Client: How can a binder grip a site where greasy side chains lie among arginines and acidic residues? My target is a Jannaschia protein of the sarcosine oxidase gamma subunit family.

Target sequence: MSEITRVTDLGMITLRGDLATLSGAVEAATGCDAPDTRMMTASGDFRCLWMSPDELLVTCRRDDASELARRLSAALSDGFATVAEVTDARAVFDVSGPHRAAALAKLMPVDFAALAEAEVRRTRLAQVAAACWDEGDRYRVVCFRSVQDYVEAALRNAARGPFPAAFRA

Starting nanobody: QVQLVETGGGLVQPGGSLKLSCAASGSISSIYVMGWYRQAPGKQRELVATMFNSGITSSEDSVKGRFTISRDNAKNTVYLQMNSLKPEDTAVYYCNAILLSEYGTEYWGQGTQVTVSS

Here is the predicted structure of the unmutated complex.
Amino acid sequence: MSEITRVTDLGMITLRGDLATLSGAVEAATGCDAPDTRMMTASGDFRCLWMSPDELLVTCRRDDASELARRLSAALSDGFATVAEVTDARAVFDVSGPHRAAALAKLMPVDFAALAEAEVRRTRLAQVAAACWDEGDRYRVVCFRSVQDYVEAALRNAARGPFPAAFRA
Amino acid sequence: QVQLVETGGGLVQPGGSLKLSCAASGSISSIYVMGWYRQAPGKQRELVATMFNSGITSSEDSVKGRFTISRDNAKNTVYLQMNSLKPEDTAVYYCNAILLSEYGTEYWGQGTQVTVSS
Repeated sequence: MSEITRVTDLGMITLRGDLATLSGAVEAATGCDAPDTRMMTASGDFRCLWMSPDELLVTCRRDDASELARRLSAALSDGFATVAEVTDARAVFDVSGPHRAAALAKLMPVDFAALAEAEVRRTRLAQVAAACWDEGDRYRVVCFRSVQDYVEAALRNAARGPFPAAFRA
Repeated sequence: QVQLVETGGGLVQPGGSLKLSCAASGSISSIYVMGWYRQAPGKQRELVATMFNSGITSSEDSVKGRFTISRDNAKNTVYLQMNSLKPEDTAVYYCNAILLSEYGTEYWGQGTQVTVSS
């Protein structure tokens, strides 16, 4: 049986604008390199995730998020970028256990067997938008806070067996 | 692109009422949920109330029974009726819309100030 855990210690900042410009500011503030399309980069506790052709998501420790958002806003103040701390505007879940890929595959159009180590998939989860990526021993799923109850229920239902033996954990 | 315009904020005494409006315009056909968030100085932006396309609504415990979200489908507008206002409700109130697109795009309004004081 897969296990669903609500993550409450993750800080999150969304950035919208020209990706090269955004990535420069993120690298200066966090050390994360610019991510390629549908990929993430990391530096210590920081992650920089490609979310769309004009959007990055930066994750960090919850306690670092407000200061990081302030620094990024200052660095990008020339008027073409949007920076927002979304720590409490998102919900985050970890999906763990040997059947985690099979559970998520019930809900997301993602080939988890082919998912690259640093790959980020922003697509639908059942009827709503979400993103997922691999954290090694678990997959991490982020969704908008307004749909958190729907996503949690969907994840917990999908975590129930049975699972084909061919799915990766 | 989607534009969200909030109106209806202002100064009100404790116990008073305000009705906020958020009008959505632009490429709005894929909006499947709209909602209200608020942010007091030095605090995180927090969810207040949500309206799904289905008509299902929810509100956070701190405002349950006092705030009601509603909509006018013909105008693509959601409202937040705020009753029994308290000084703790003082914040900038932001409208939020989420589009069901390939990337799941989120839009914010510029916010409207609500101040509750004597």

Consultant: It must cover nonpolar surface while leaving charges solvated or paired. Every structure and binding effect we discuss is computed, not measured. Numbering runs sequentially along each chain, without an antibody scheme.

Client: The binder's Ile98, in CDR3, rests against target Phe144. Is predicted binding worse or better with valine in its place?

Consultant: Worse. No reliable bound arrangement emerges. Valine is one carbon smaller, which may loosen the fit in this particular design.

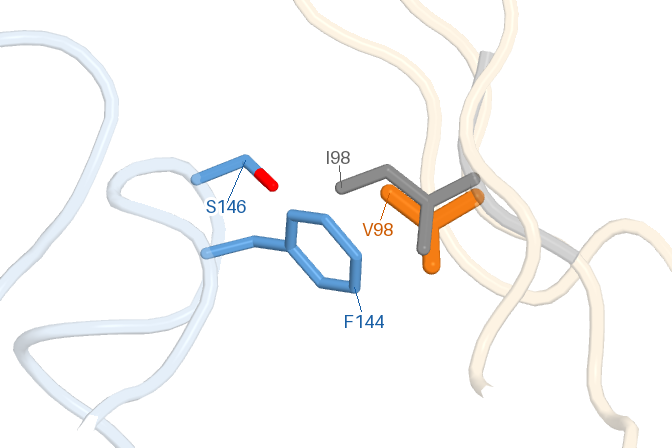
Valine in place of Ile98 near target Phe144 and Ser146, with the old side chain gray, the new one orange and target residues blue. Dashes in these pictures mark polar contacts in a single prediction; a bond that most other predictions lack is treated as absent in the text.

Client: Thr57 in CDR2 has no steady target contact. Would isoleucine in its place be a predicted gain or loss?

Consultant: A loss. The variant's placement is uncertain, and the contacts don't explain why.

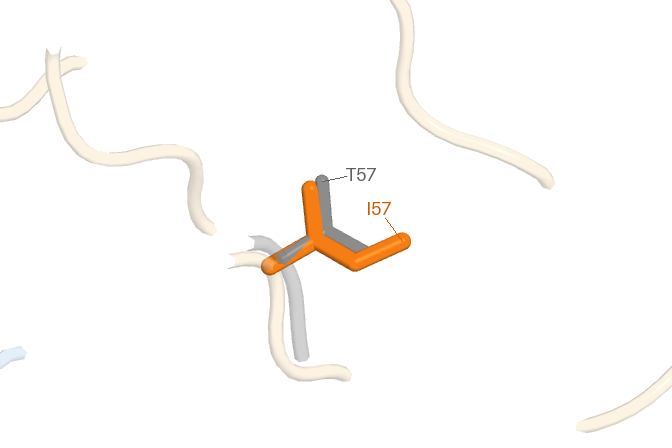
Isoleucine in place of Thr57, laid onto the earlier design's pose, with no target residue close enough to draw.

Client: CDR1's Tyr32 touches target Val128, while CDR3's Glu106 pairs with target Arg90 and touches Phe144. How do isoleucine in place of Tyr32 and aspartate in place of Glu106 affect recognition?

Consultant: Predicted recognition suffers, with no dependable pose. The shorter acid might struggle to reach the arginine, but either replacement could be responsible.

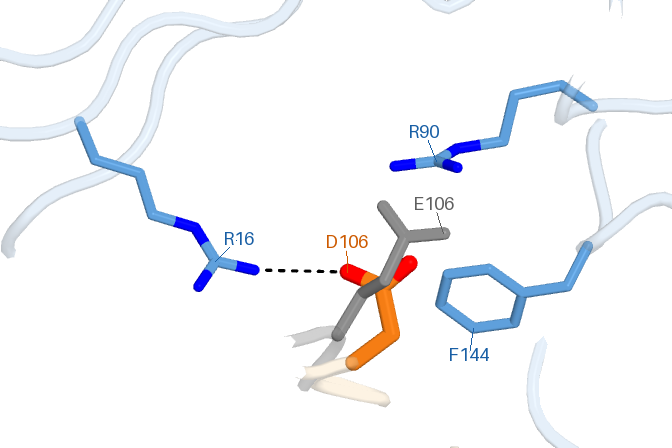
Aspartate in place of Glu106, near target Arg16, Arg90 and Phe144.

Client: Back beside target Phe144, is modelled binding worse or better with phenylalanine in place of Ile98?

Consultant: Worse, and the binder's position is unclear. A rigid ring may be too bulky here.

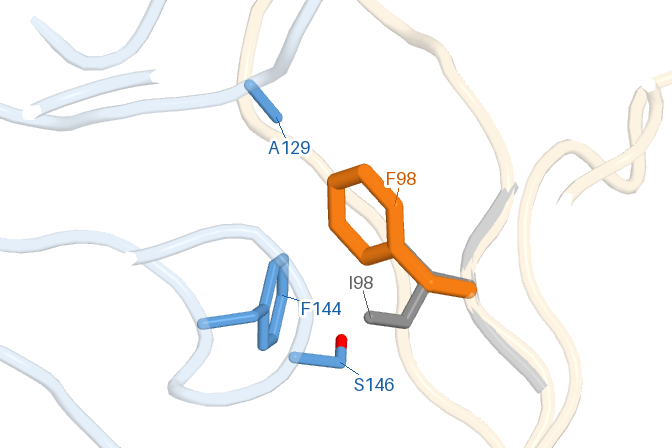
Phenylalanine in place of Ile98, laid onto the earlier pose near target Ala129, Phe144 and Ser146.

Client: Would leucines in place of Tyr32, on target Val128, and CDR3's Thr105, which grazes target Arg16, be a gain or a loss?

Consultant: Neither one, by prediction. Leu32 still touches target Val128, suggesting that contact needs no ring, while Leu105 has no steady partner. Other contacts shift, but the starting design remains the parent, our best so far.

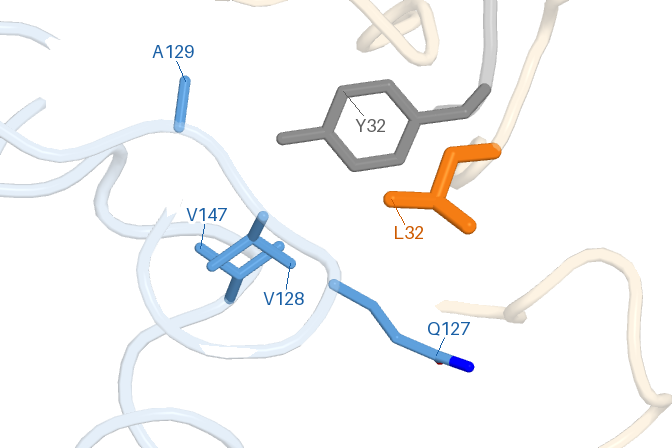
Leucine in place of Tyr32, near target Gln127, Val128, Ala129 and Val147.

Client: What happens to recognition with tryptophan in place of Ile98, on target Phe144, and histidine in place of Thr105, by target Arg16?

Consultant: It is predicted to suffer, with no convincing complex. Crowding at binder position 98 would fit the phenylalanine result, though histidine may contribute.

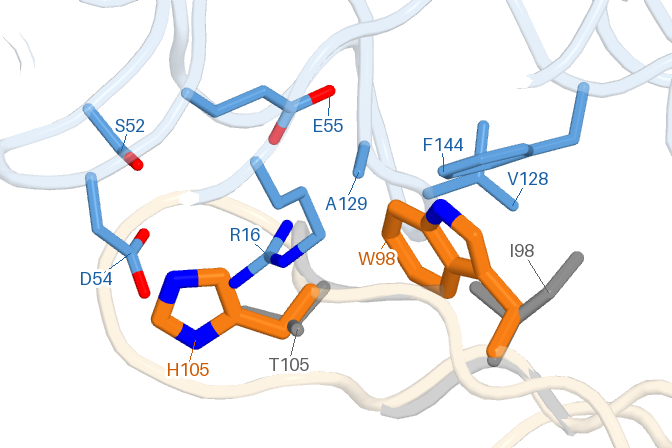
Tryptophan in place of Ile98 and histidine in place of Thr105, laid onto the parent's pose near target residues including Arg16 and Phe144.

Client: In CDR2, Phe52 touches target Val147, and Ile56 has no steady partner. Is predicted binding worse or better with methionine in place of Phe52 and phenylalanine in place of Ile56?

Consultant: Far better, and this becomes the parent. Both new side chains meet target Tyr150, and Phe56 also lies against target Asp149. Covering that helix plausibly helps, though contacts also shift elsewhere, with binder Tyr37 gaining a hydrogen bond to target Ser146's backbone.

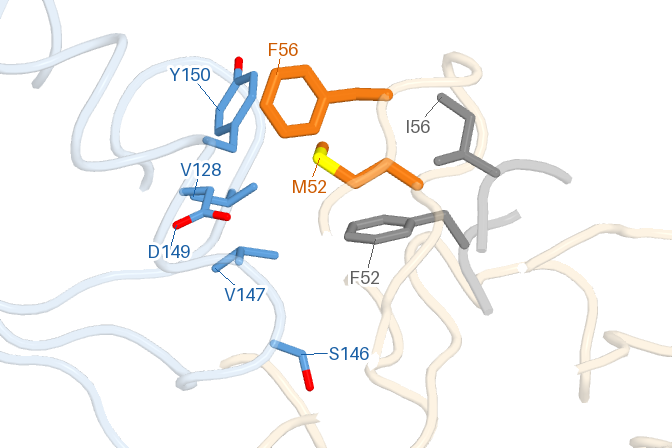
Methionine in place of Phe52 and phenylalanine in place of Ile56, near target residues including Val147, Asp149 and Tyr150.

Client: CDR2's Ser54 has no steady contact, and Ile98 still meets target Phe144. Would asparagine in place of Ser54 with valine in place of Ile98 be a gain or a loss?

Consultant: A predicted gain, so both carry forward. Asn54 hydrogen-bonds to target Gln127, and Val98 keeps the contact with target Phe144. Valine alone hurts the starting design, so the new bond may be what helps, but the parent differs too, leaving the credit unresolved.

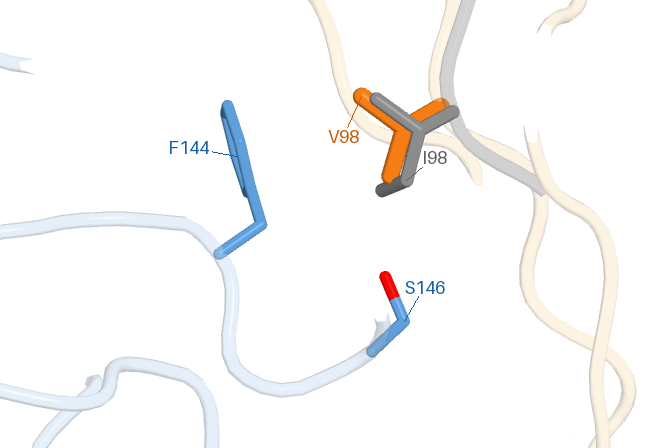
Valine in place of Ile98, near target Phe144 and Ser146.

Client: CDR1's Val33 touches target Ser146 and Val147; CDR3's Leu100 touches target Arg124 and Val128. Could you explain how phenylalanine in place of Val33 and glycine in place of Leu100 affect recognition?

Consultant: Computed recognition suffers greatly. Phe33 additionally reaches target Phe144, but Gly100 holds nothing steadily. Lost packing, a floppier loop or the added ring's bulk could each be costly.

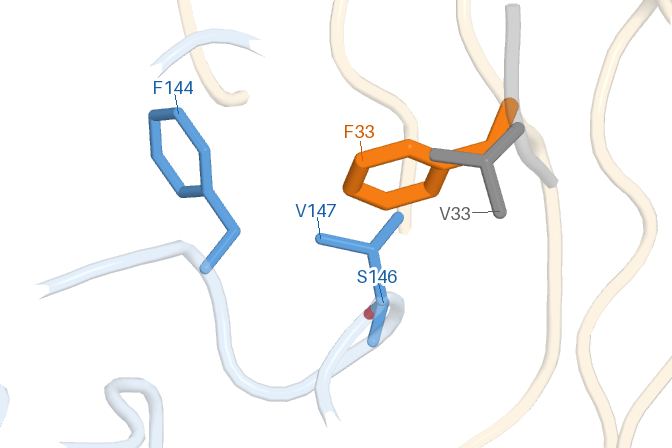
Phenylalanine in place of Val33, near target Phe144, Ser146 and Val147.

Client: CDR2's Ser58 hydrogen-bonds to target Asp149, while CDR3's Ser101 lacks a steady partner. Is expected binding worse or better with arginine in place of Ser58 and histidine in place of Ser101?

Consultant: Far worse, with no trustworthy pose. Despite its complementary charge, arginine may not fit where serine does, although histidine's share is unknown.

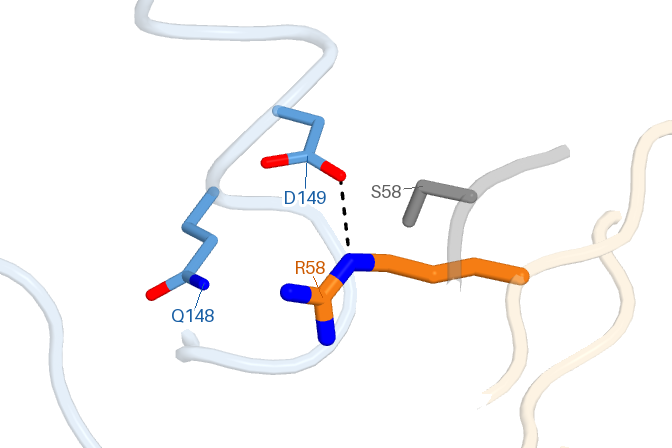
Arginine in place of Ser58, near target Gln148 and Asp149.

Client: CDR3's Gly104 makes a backbone hydrogen bond to target Arg122. Would aspartate in its place be a gain or a loss?

Consultant: A predicted gain, giving a new parent. Asp104 keeps that bond, forms a salt bridge with target Arg124 and touches target Ala129. The charge pairing seems to outweigh hydrogen bonds lost by binder Gln44 and Tyr103.

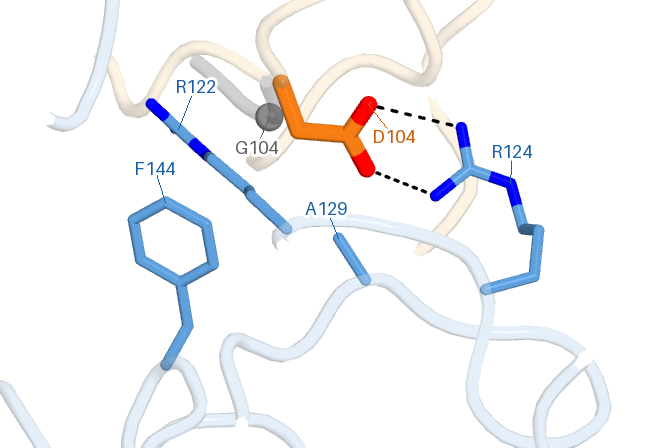
Aspartate in place of Gly104, near target Arg122, Arg124, Ala129 and Phe144.

Client: Given those contacts, how does recognition respond to leucine in place of Asp104?

Consultant: It suffers greatly in the prediction. Leu104 touches target Ala129 and Phe144, but the salt bridge and backbone bond disappear. Grease apparently cannot substitute for polar pairing beside these arginines.

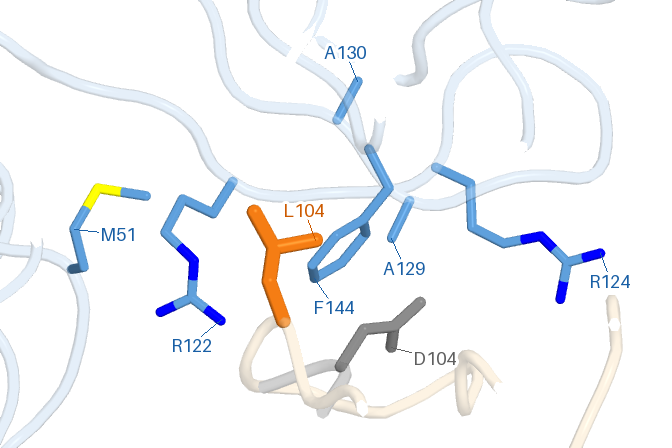
Leucine in place of Asp104, near target residues including Arg122, Arg124, Ala129 and Phe144.

Client: The parent's Met52 now touches target Val128, Val147 and Tyr150. Is predicted binding worse or better with phenylalanine back in its place?

Consultant: Worse. The ring retains target Val147 and Tyr150 but loses Val128. Binder Thr50 and Asn54 lose hydrogen bonds, and Phe56 leaves target Asp149. This isolates methionine's value, which may lie in flexing so its neighbours can settle.

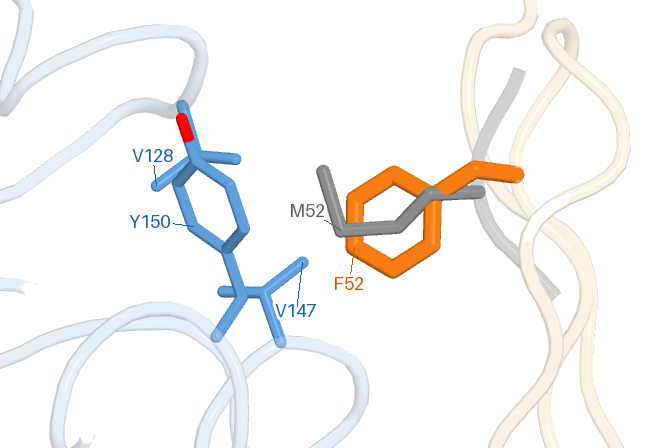
Phenylalanine in place of Met52, near target Val128, Val147 and Tyr150.

Client: CDR2's Thr50 hydrogen-bonds to target Ser146's backbone; CDR3's Tyr103 lies against target Trp50, Ser52, Pro53 and Arg122. Would glutamine in place of Thr50 and phenylalanine in place of Tyr103 be a gain or a loss?

Consultant: A large predicted loss, leaving no reliable pose. Glutamine may be too long, or tyrosine's hydroxyl may matter; this variant cannot separate them.

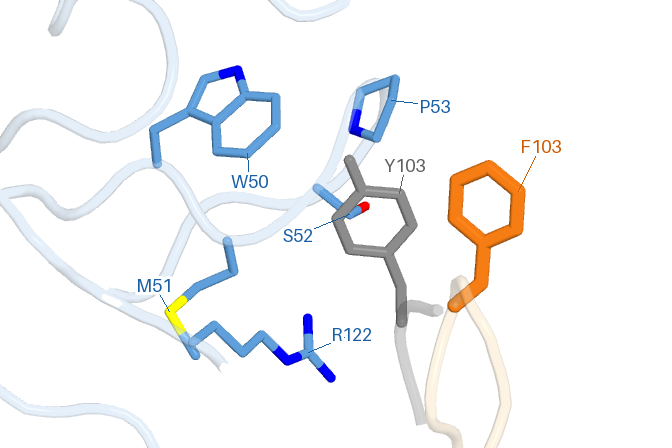
Phenylalanine in place of Tyr103, laid onto the parent's pose near target Trp50, Met51, Ser52, Pro53 and Arg122.

Client: Binder Phe56 covers target Asp149 and Tyr150, and Leu100 leans on target Arg124. What do tryptophan in place of Phe56 and valine in place of Leu100 do to recognition?

Consultant: Predicted recognition looks essentially the same, so the parent stays. Trp56 also reaches target Ala153, while Val100 only brushes target Arg124. The effects may cancel, or both may be small.

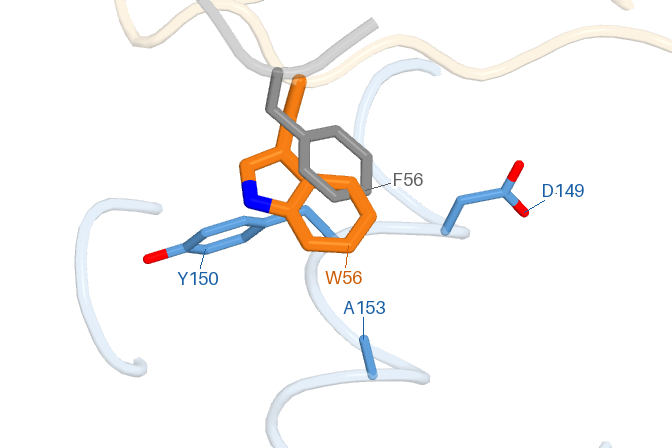
Tryptophan in place of Phe56, near target Asp149, Tyr150 and Ala153.

Client: Which design comes out best overall?

Consultant: The one carrying Met52, Asn54, Phe56, Val98 and Asp104. Its predicted binding is far better than the starting design's, and its interface is modelled with confidence.

Final sequence: QVQLVETGGGLVQPGGSLKLSCAASGSISSIYVMGWYRQAPGKQRELVATMMNNGFTSSEDSVKGRFTISRDNAKNTVYLQMNSLKPEDTAVYYCNAVLLSEYDTEYWGQGTQVTVSS

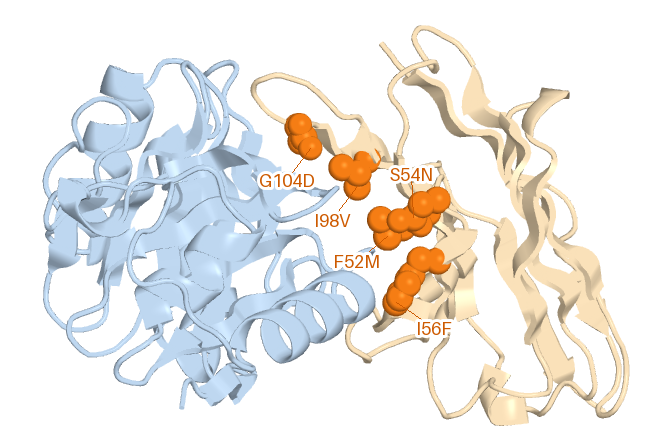
The whole final complex, with the target pale blue, the binder pale orange and side chains that differ from the start as orange spheres.

Client: So what does this target want from a binder?

Consultant: In CDR2, the predictions favor flexible Met52 and an aromatic at 56 against target Tyr150. Around them sit compact hydrogen bonders, Thr50, Asn54 and Ser58, meeting target Ser146, Gln127 and Asp149 respectively.

In CDR3, they favor acids at 104 and 106 facing target Arg124 and Arg90, a modest branched side chain at 98 on target Phe144, Leu100 against target Arg124, and Tyr103 by target Trp50. CDR1's position 32 covers target Val128 with tyrosine or leucine, while framework Tyr37, Arg45, Leu47 and Trp108 extend the interface.

They disfavor rings at 98, phenylalanine at 52, isoleucine at 57 and leucine at 104. Enlarging 33, 50 or 58, putting glycine at 100, removing Tyr103's hydroxyl and shortening Glu106 also look risky, though those warnings rest on paired replacements.